# Editing a minibinder against ribosomal protein L30

The target was 50S ribosomal protein L30 from Candidatus Woesearchaeota.

Target sequence: MAKKQKAQDQQVVGEDSTLKELRQKITDNKVVLGTERVLKALREQAVERVLVARNCPDQIRNDLVHYAALVNIPIITLGLNNEELGVFCKKNFFVSVLATQ

Starting minibinder: SEAEFIAESTKAYNELEKEAEAVIADPDATVKQALELIDKLNAVKGEVIERIGDSEELKALLKKLKKLIMRLMDKDDEIQAAQQ

Computed backbone of the complex, before any changes:
């Protein structure tokens, strides 16, 4: 019981910190949503990091990995699926890919 | 000092720009050549970003660095497409 609670608290705090930072970026209008817009922003080097839903398709993920590596931008896989991430972004559509700026 | 950093960064950019122009113009350039220059430019870009503050000189240099990286990314795409 205590071991599970301690480990879960550490994981929640780690992902919670990432989601807290993402929430702030959303509030500041420093977020780009959607694969094409994120790829364009990576090419323009106007990205701090890329975040993807846990169910982001492999083909899209591979493209992101390629271009993010060229411009030295980290990619983070969230524990949220694309529906949950859309809700987190307060959108009425699914979000598989986003970038912070 | 800031002035010394700007001078060193500009010199590094100018040297890398010459190498990049040669790679971009070379029809026999390799992916390795393009990627090595992108890596070097990213290092300079990172240092400039870290110290940019309100410096208009570093902001202008950052724009040049980004444009050159973008041109090399385009060259890399071109080389890889030709290998298909």
């Amino acid at each position: 019981m205590a071991k599970k609670q301690k480990a879960q608290d550490q994981q929640v705090v780690g992902e919670d910190s990432t989601l807290k930072e993402l929430r702030q970026k959303i509030t500041d209008n420093k977020v780009v949503l959607g694969t094409e817009r994120v790829l364009k922003a990576l090419r323009e080097q106007a990205v701090e990091r890329v975040l993807v839903a846990r169910n982001c398709p492999d083909q899209i993920r591979n493209d992101l990995v390629h271009y993010a590596a060229l411009v030295n931008i980290p990619i983070i896989t969230l524990g949220l699926n694309n529906e949950e991430l859309g809700v987190f972004c307060k959108k009425n559509f699914f979000v598989s890919v986003l970038a912070t700026q | 000092s800031e002035a010394e950093f700007i001078a060193e960064s500009t010199k590094a950019y100018n040297e890398l720009e010459k190498e990049a122009e040669a790679v971009i113009a070379d029809p026999d350039a390799t992916v390795k050549q393009a990627l090595e220059l992108i890596d070097k430019l990213n290092a300079v870009k990172g240092e400039v970003i870290e110290r940019i503050g309100d410096s208009e000189e570093l902001k202008a240099l950052l724009k040049k660095l980004k444009k050159l990286i973008m041109r090399l990314m385009d060259k890399d795409d071109e080389i890889q497409a030709a290998q298909q």

All structures and binding effects here were computed, and none was tested by experiment.

## Step 1: K45G and D76N

The binder's K45 hydrogen-bonded to target Q45, while its D76 grazed target H66 and L70. Honestly, in the model, this mutant looked like a big step backward. No reliable pose emerged. Glycine cannot supply lysine's side-chain hydrogen bond and tends to loosen helices, though D76N may have contributed.

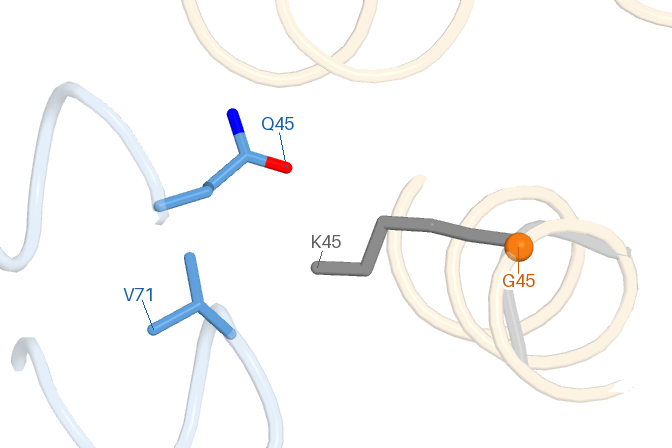
K45G near target Q45 and V71, overlaid on the earlier pose, with the old side chain gray, the new one orange and target residues blue. Throughout, dashed lines are the polar contacts of just the one model drawn; only those that persist from model to model count as bonds in the text.

## Step 2: N42R and D77N

The binder's N42 hydrogen-bonded to the backbone of target L70 and packed against V71; its D77 hydrogen-bonded to target Y67. The predicted affinity with these edits fell far below that of the starting design. The complex could not be modeled confidently, perhaps because long arginine cannot mimic a compact amide reaching the backbone.

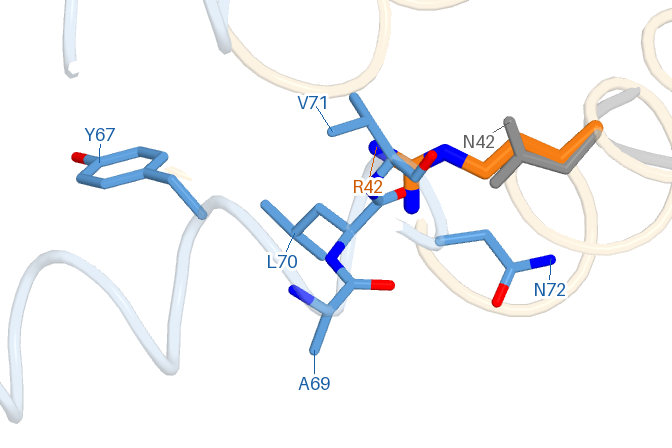
N42R, overlaid on the earlier pose, with target Y67, A69, L70, V71 and N72.

## Step 3: N42F and D77T

The same binder residues, which bonded to target L70 and Y67, became phenylalanine and threonine. This pair greatly weakened the predicted interaction. Again the pose was uncertain. A phenyl ring cannot replace asparagine's hydrogen bond, and threonine may be too short to reach Y67.

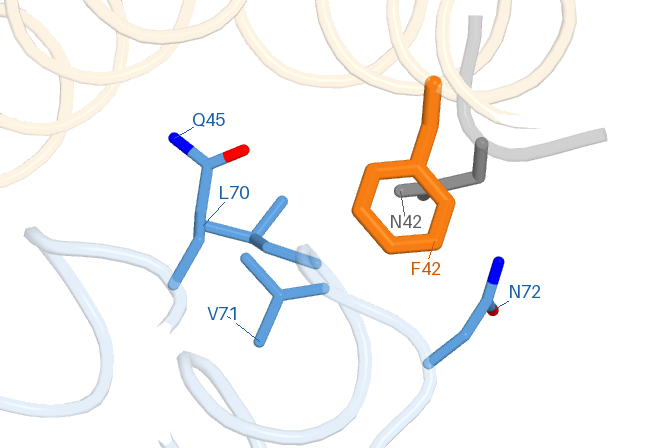
N42F with target Q45, L70, V71 and N72.

## Step 4: T30D and D39E

Neither the binder's T30, in a loop, nor its D39, in helix 2, touched the target consistently. With both edits applied, modeled binding strengthened, and the variant became the best design so far. The new residues made no steady contact either, and binder K66 lost its hydrogen bond to the backbone of target Q45. The contacts did not explain the gain.

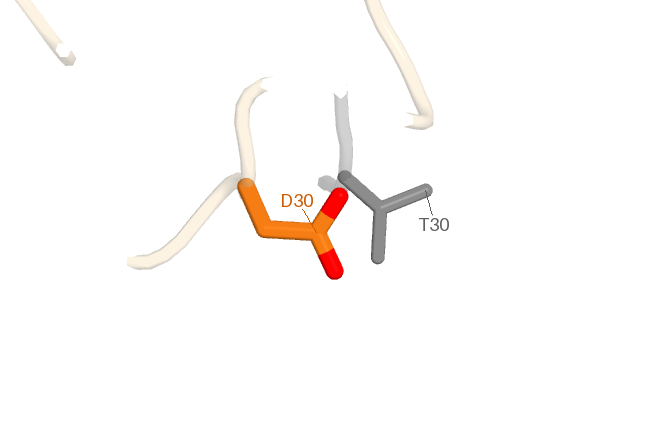
T30D, with no target residue close enough to draw.

## Step 5: S55N and D77E

The binder's loop residue S55 had no steady target contact, while its D77 now both hydrogen-bonded to and packed against target Y67. These edits were expected to lower affinity and were dropped. N55 stayed clear of the target, and E77 kept the bond but lost the packing. Glutamate's extra carbon may have loosened the fit.

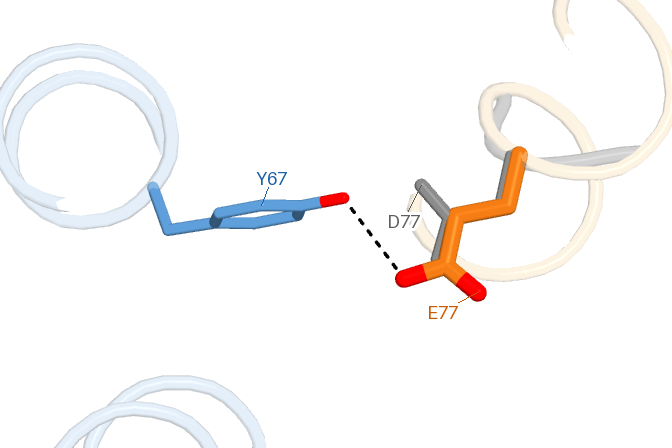
D77E beside target Y67.

## Step 6: I69L and M70P

In the binder's helix 3, I69 rested against target Q45 and M70 against target R43. The modeled mutant looked like a major setback, with no dependable pose. Proline lacks the backbone NH that a helix needs, making it the likelier culprit, although leucine was not tested separately.

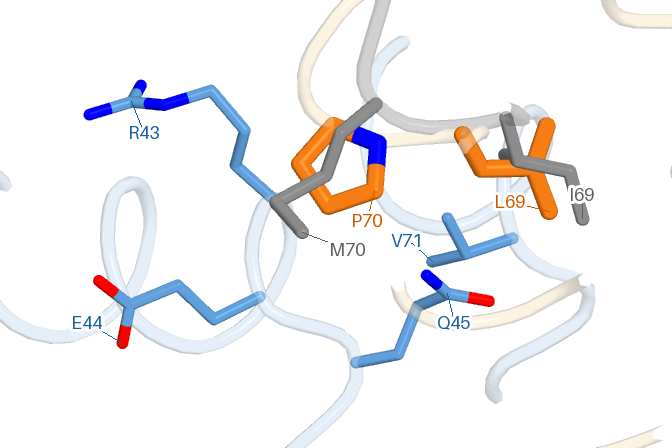
M70P and I69L with target R43, E44, Q45 and V71.

## Step 7: M70R and D77E

The binder's M70 packed against target R43, and its D77 engaged target Y67. Computed affinity for this pair lagged far behind the best design so far. R70 only brushed target R43, E44 and Q45, while E77 kept both Y67 contacts and added a salt bridge to R43. Lost packing may have outweighed the new charge pair.

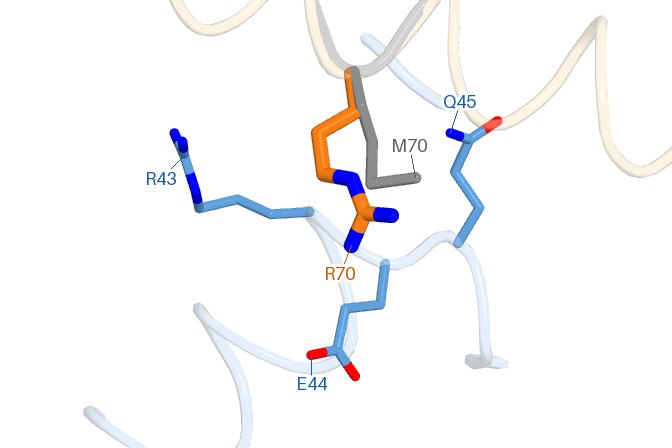
M70R with target R43, E44 and Q45.

## Step 8: I52E and D74E

The binder's I52, in helix 2, made no steady target contact; its D74, in helix 3, formed a salt bridge with target R43. The edits weakened the predicted interaction. Neither glutamate held a contact, suggesting that the salt bridge depended on side-chain length as well as charge.

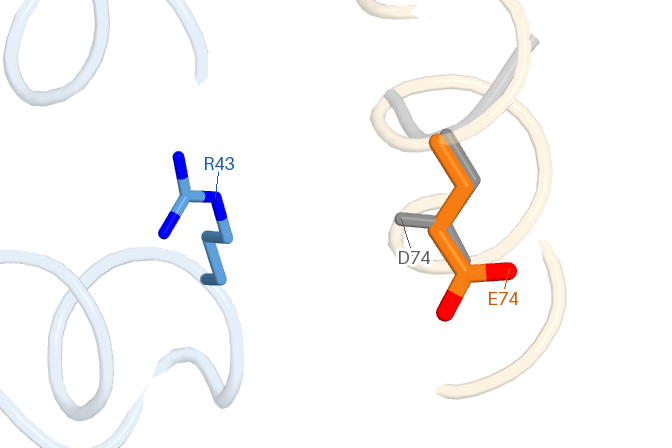
D74E near target R43.

## Step 9: M70R and D77N

These edits again replaced the binder residues lying against target R43 and Y67. With them, binding was predicted to weaken. R70 packed against R43 but brought two positive charges close, and N77 hardly reached Y67. Removing a nearby negative charge may have left that repulsion less well offset.

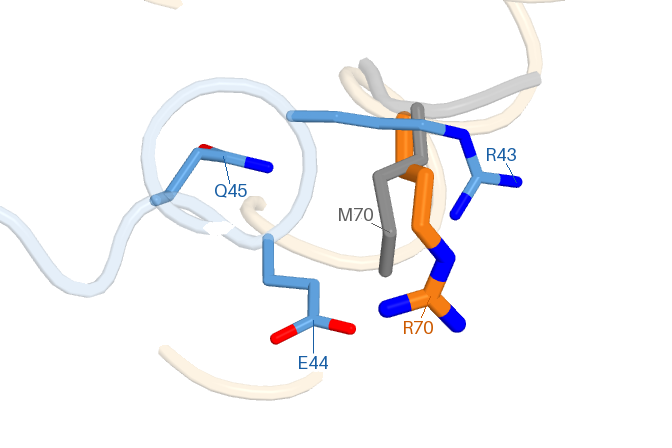
M70R with target R43, E44 and Q45.

## Step 10: D74E and D76Y

The binder's D74 paired with target R43, while its D76 skimmed target H66 and L70. This combination was expected to lower affinity sharply. Y76 packed against H66, but E74 again lost the salt bridge, and the added aromatic contact apparently could not compensate.

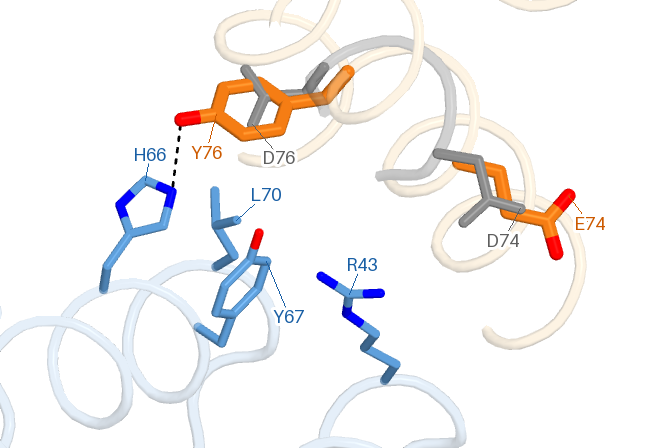
D76Y and D74E with target R43, H66, Y67 and L70.

## Step 11: I52A and D74E

Here the binder's I52, which lacked steady target contact, became alanine alongside the same edit to D74, the partner of target R43. In the model, this looked like a step backward. Neither new residue engaged the target, and binder M70 stopped packing against R43. The missing salt bridge, common to every D74E variant, was a likely cause.

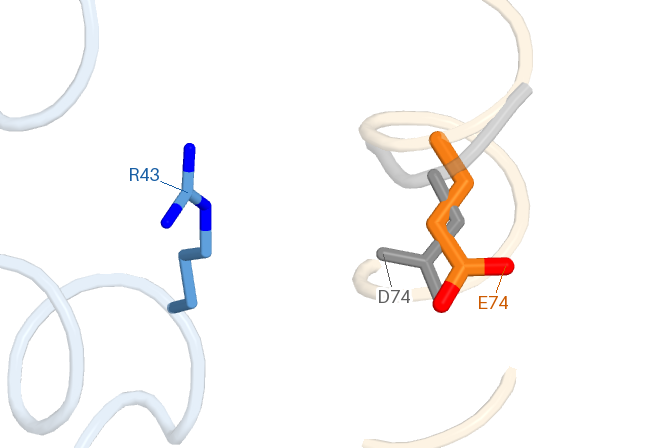
D74E near target R43.

## Step 12: K45H and D76T

The binder's K45 bonded to target Q45, and its D76 lay at the edge of target H66 and L70. Predicted affinity fell far short of the best design so far, and no convincing pose appeared. Histidine may lack lysine's reach, but as in step 1, the two positions' effects could not be separated.

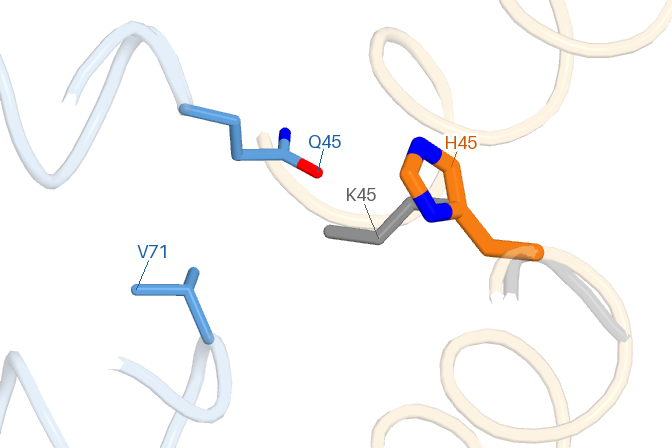
K45H, overlaid on the earlier pose, with target Q45 and V71.

## Step 13: N42I and K66I

The binder's N42 bonded to the backbone of target L70; its K66 packed against target Q45 and hydrogen-bonded to it through its own backbone. The two isoleucines severely weakened the computed interaction. No pose was trustworthy. Isoleucine cannot form N42's side-chain bond, and its branching may fit poorly beside Q45.

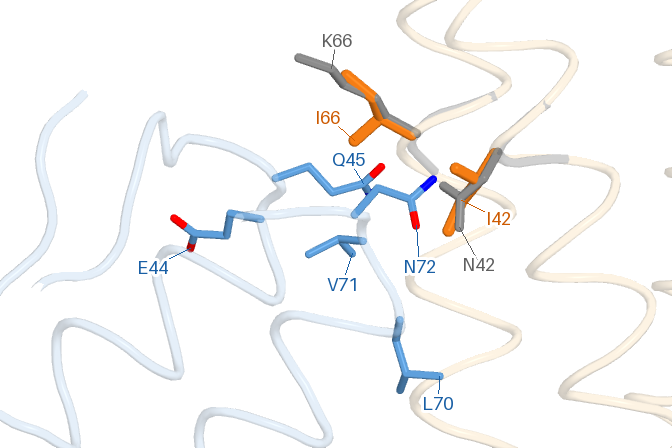
K66I and N42I, overlaid on the earlier pose, with target E44, Q45, L70, V71 and N72.

## Step 14: K66N and I69Q

The binder's K66 and I69 both lay against target Q45. With these edits, binding was predicted to weaken greatly, and the binder found no clear placement. Both amides offer less nonpolar surface than the side chains they replaced, which may have deprived Q45 of its packing.

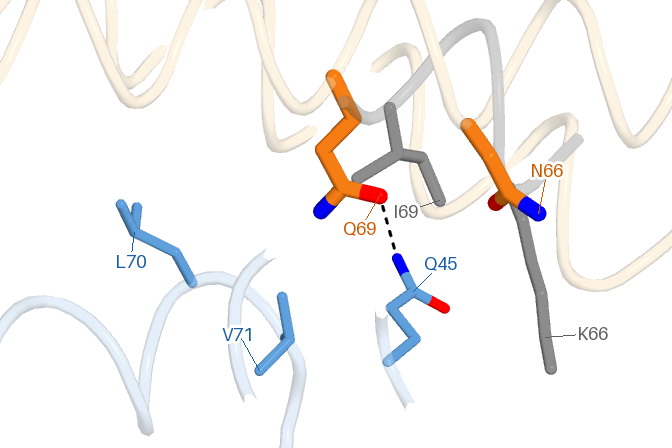
K66N and I69Q with target Q45, L70 and V71.

## Step 15: I38F and M70R

The binder's I38, in helix 2, packed against target L70, and its M70 against target R43. The pair was expected to raise affinity substantially and was carried forward. F38 and R70 kept those same partners. Elsewhere, binder N42 regained packing against target V71, D76 packed against target L70, and D77 added a salt bridge to target R43.

The larger ring may have covered L70 better, while aspartates 74 and 77 may have offset the neighboring arginines' charges. Neither edit was isolated, but steps 7 and 9 suggested that M70R depended on its context.

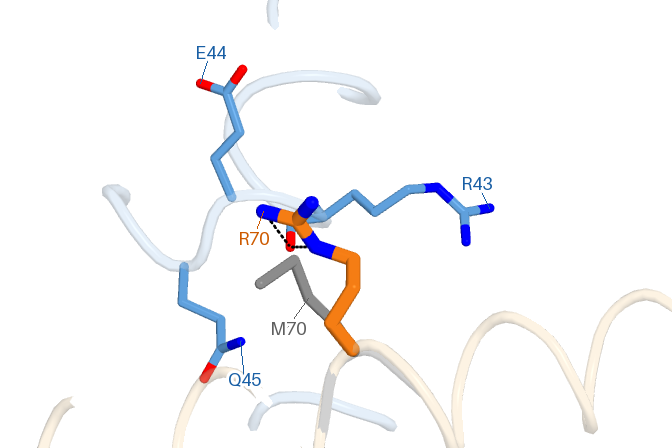
M70R with target R43, E44 and Q45, with the earlier binder overlaid on the variant's pose.

## Step 16: N42M and D76L

The binder's N42 now bonded to the backbone of target L70 and packed against V71 and N72; its D76 hydrogen-bonded to target H66 and packed against L70. The modeled mutant looked like a large step backward, without a credible pose. Two greasy side chains had replaced hydrogen-bonding ones, probably forfeiting both bonds.

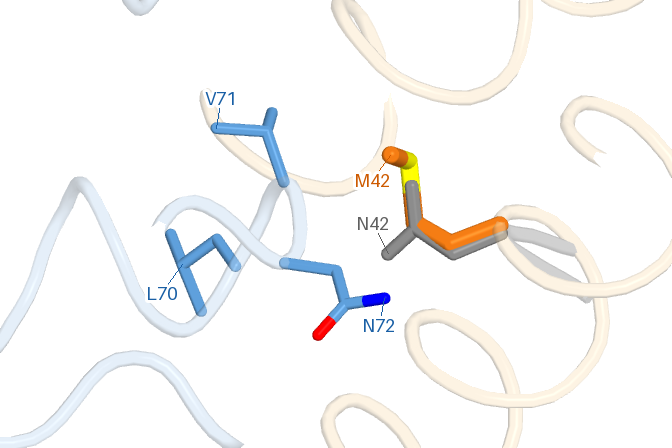
N42M, overlaid on the earlier pose, with target L70, V71 and N72.

## The final design

The best design came from step 15 and carried T30D, I38F, D39E and M70R. It had a confidently modeled interface and was predicted to bind far better than the start.

Final sequence: SEAEFIAESTKAYNELEKEAEAVIADPDADVKQALELFEKLNAVKGEVIERIGDSEELKALLKKLKKLIRRLMDKDDEIQAAQQ

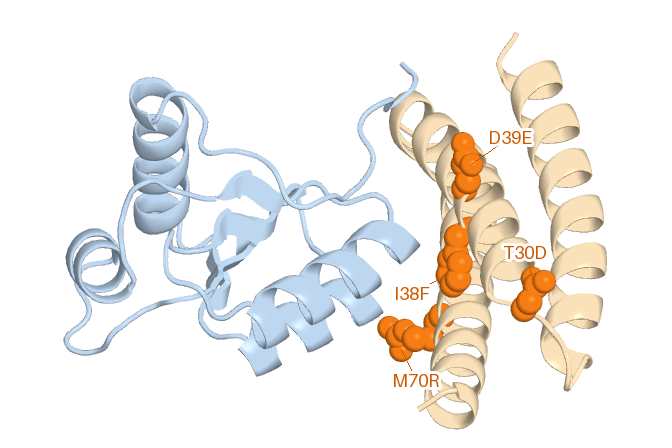
The final complex, with the target pale blue, the binder pale orange and the changed side chains as orange spheres.

## What this target wants

The predictions favored nonpolar cover for target L70 and V71, supplied by binder F38 on L70 and M73 on both. Beside them, the binder's compact N42 bonded to the backbone of L70. Target Q45 was held by a hydrogen bond from binder K45 and by packing from K66 and I69.

Target R43 was best served by short acidic side chains at binder positions 74 and 77, with M73 and R70 packed alongside; arginine at 70 was favored only with F38 and D77 present. Binder D77 also bonded to target Y67, while D76 and Q80 met target H66.

Because edits came in pairs, individual blame remained uncertain. Still, the predictions argued against bulky or nonpolar replacements for binder N42, shortening K45, stripping the packing around target Q45, or putting proline in helix 3. They also favored keeping aspartate at binder positions 74, 76 and 77, with even glutamate disfavored at 74 and 77.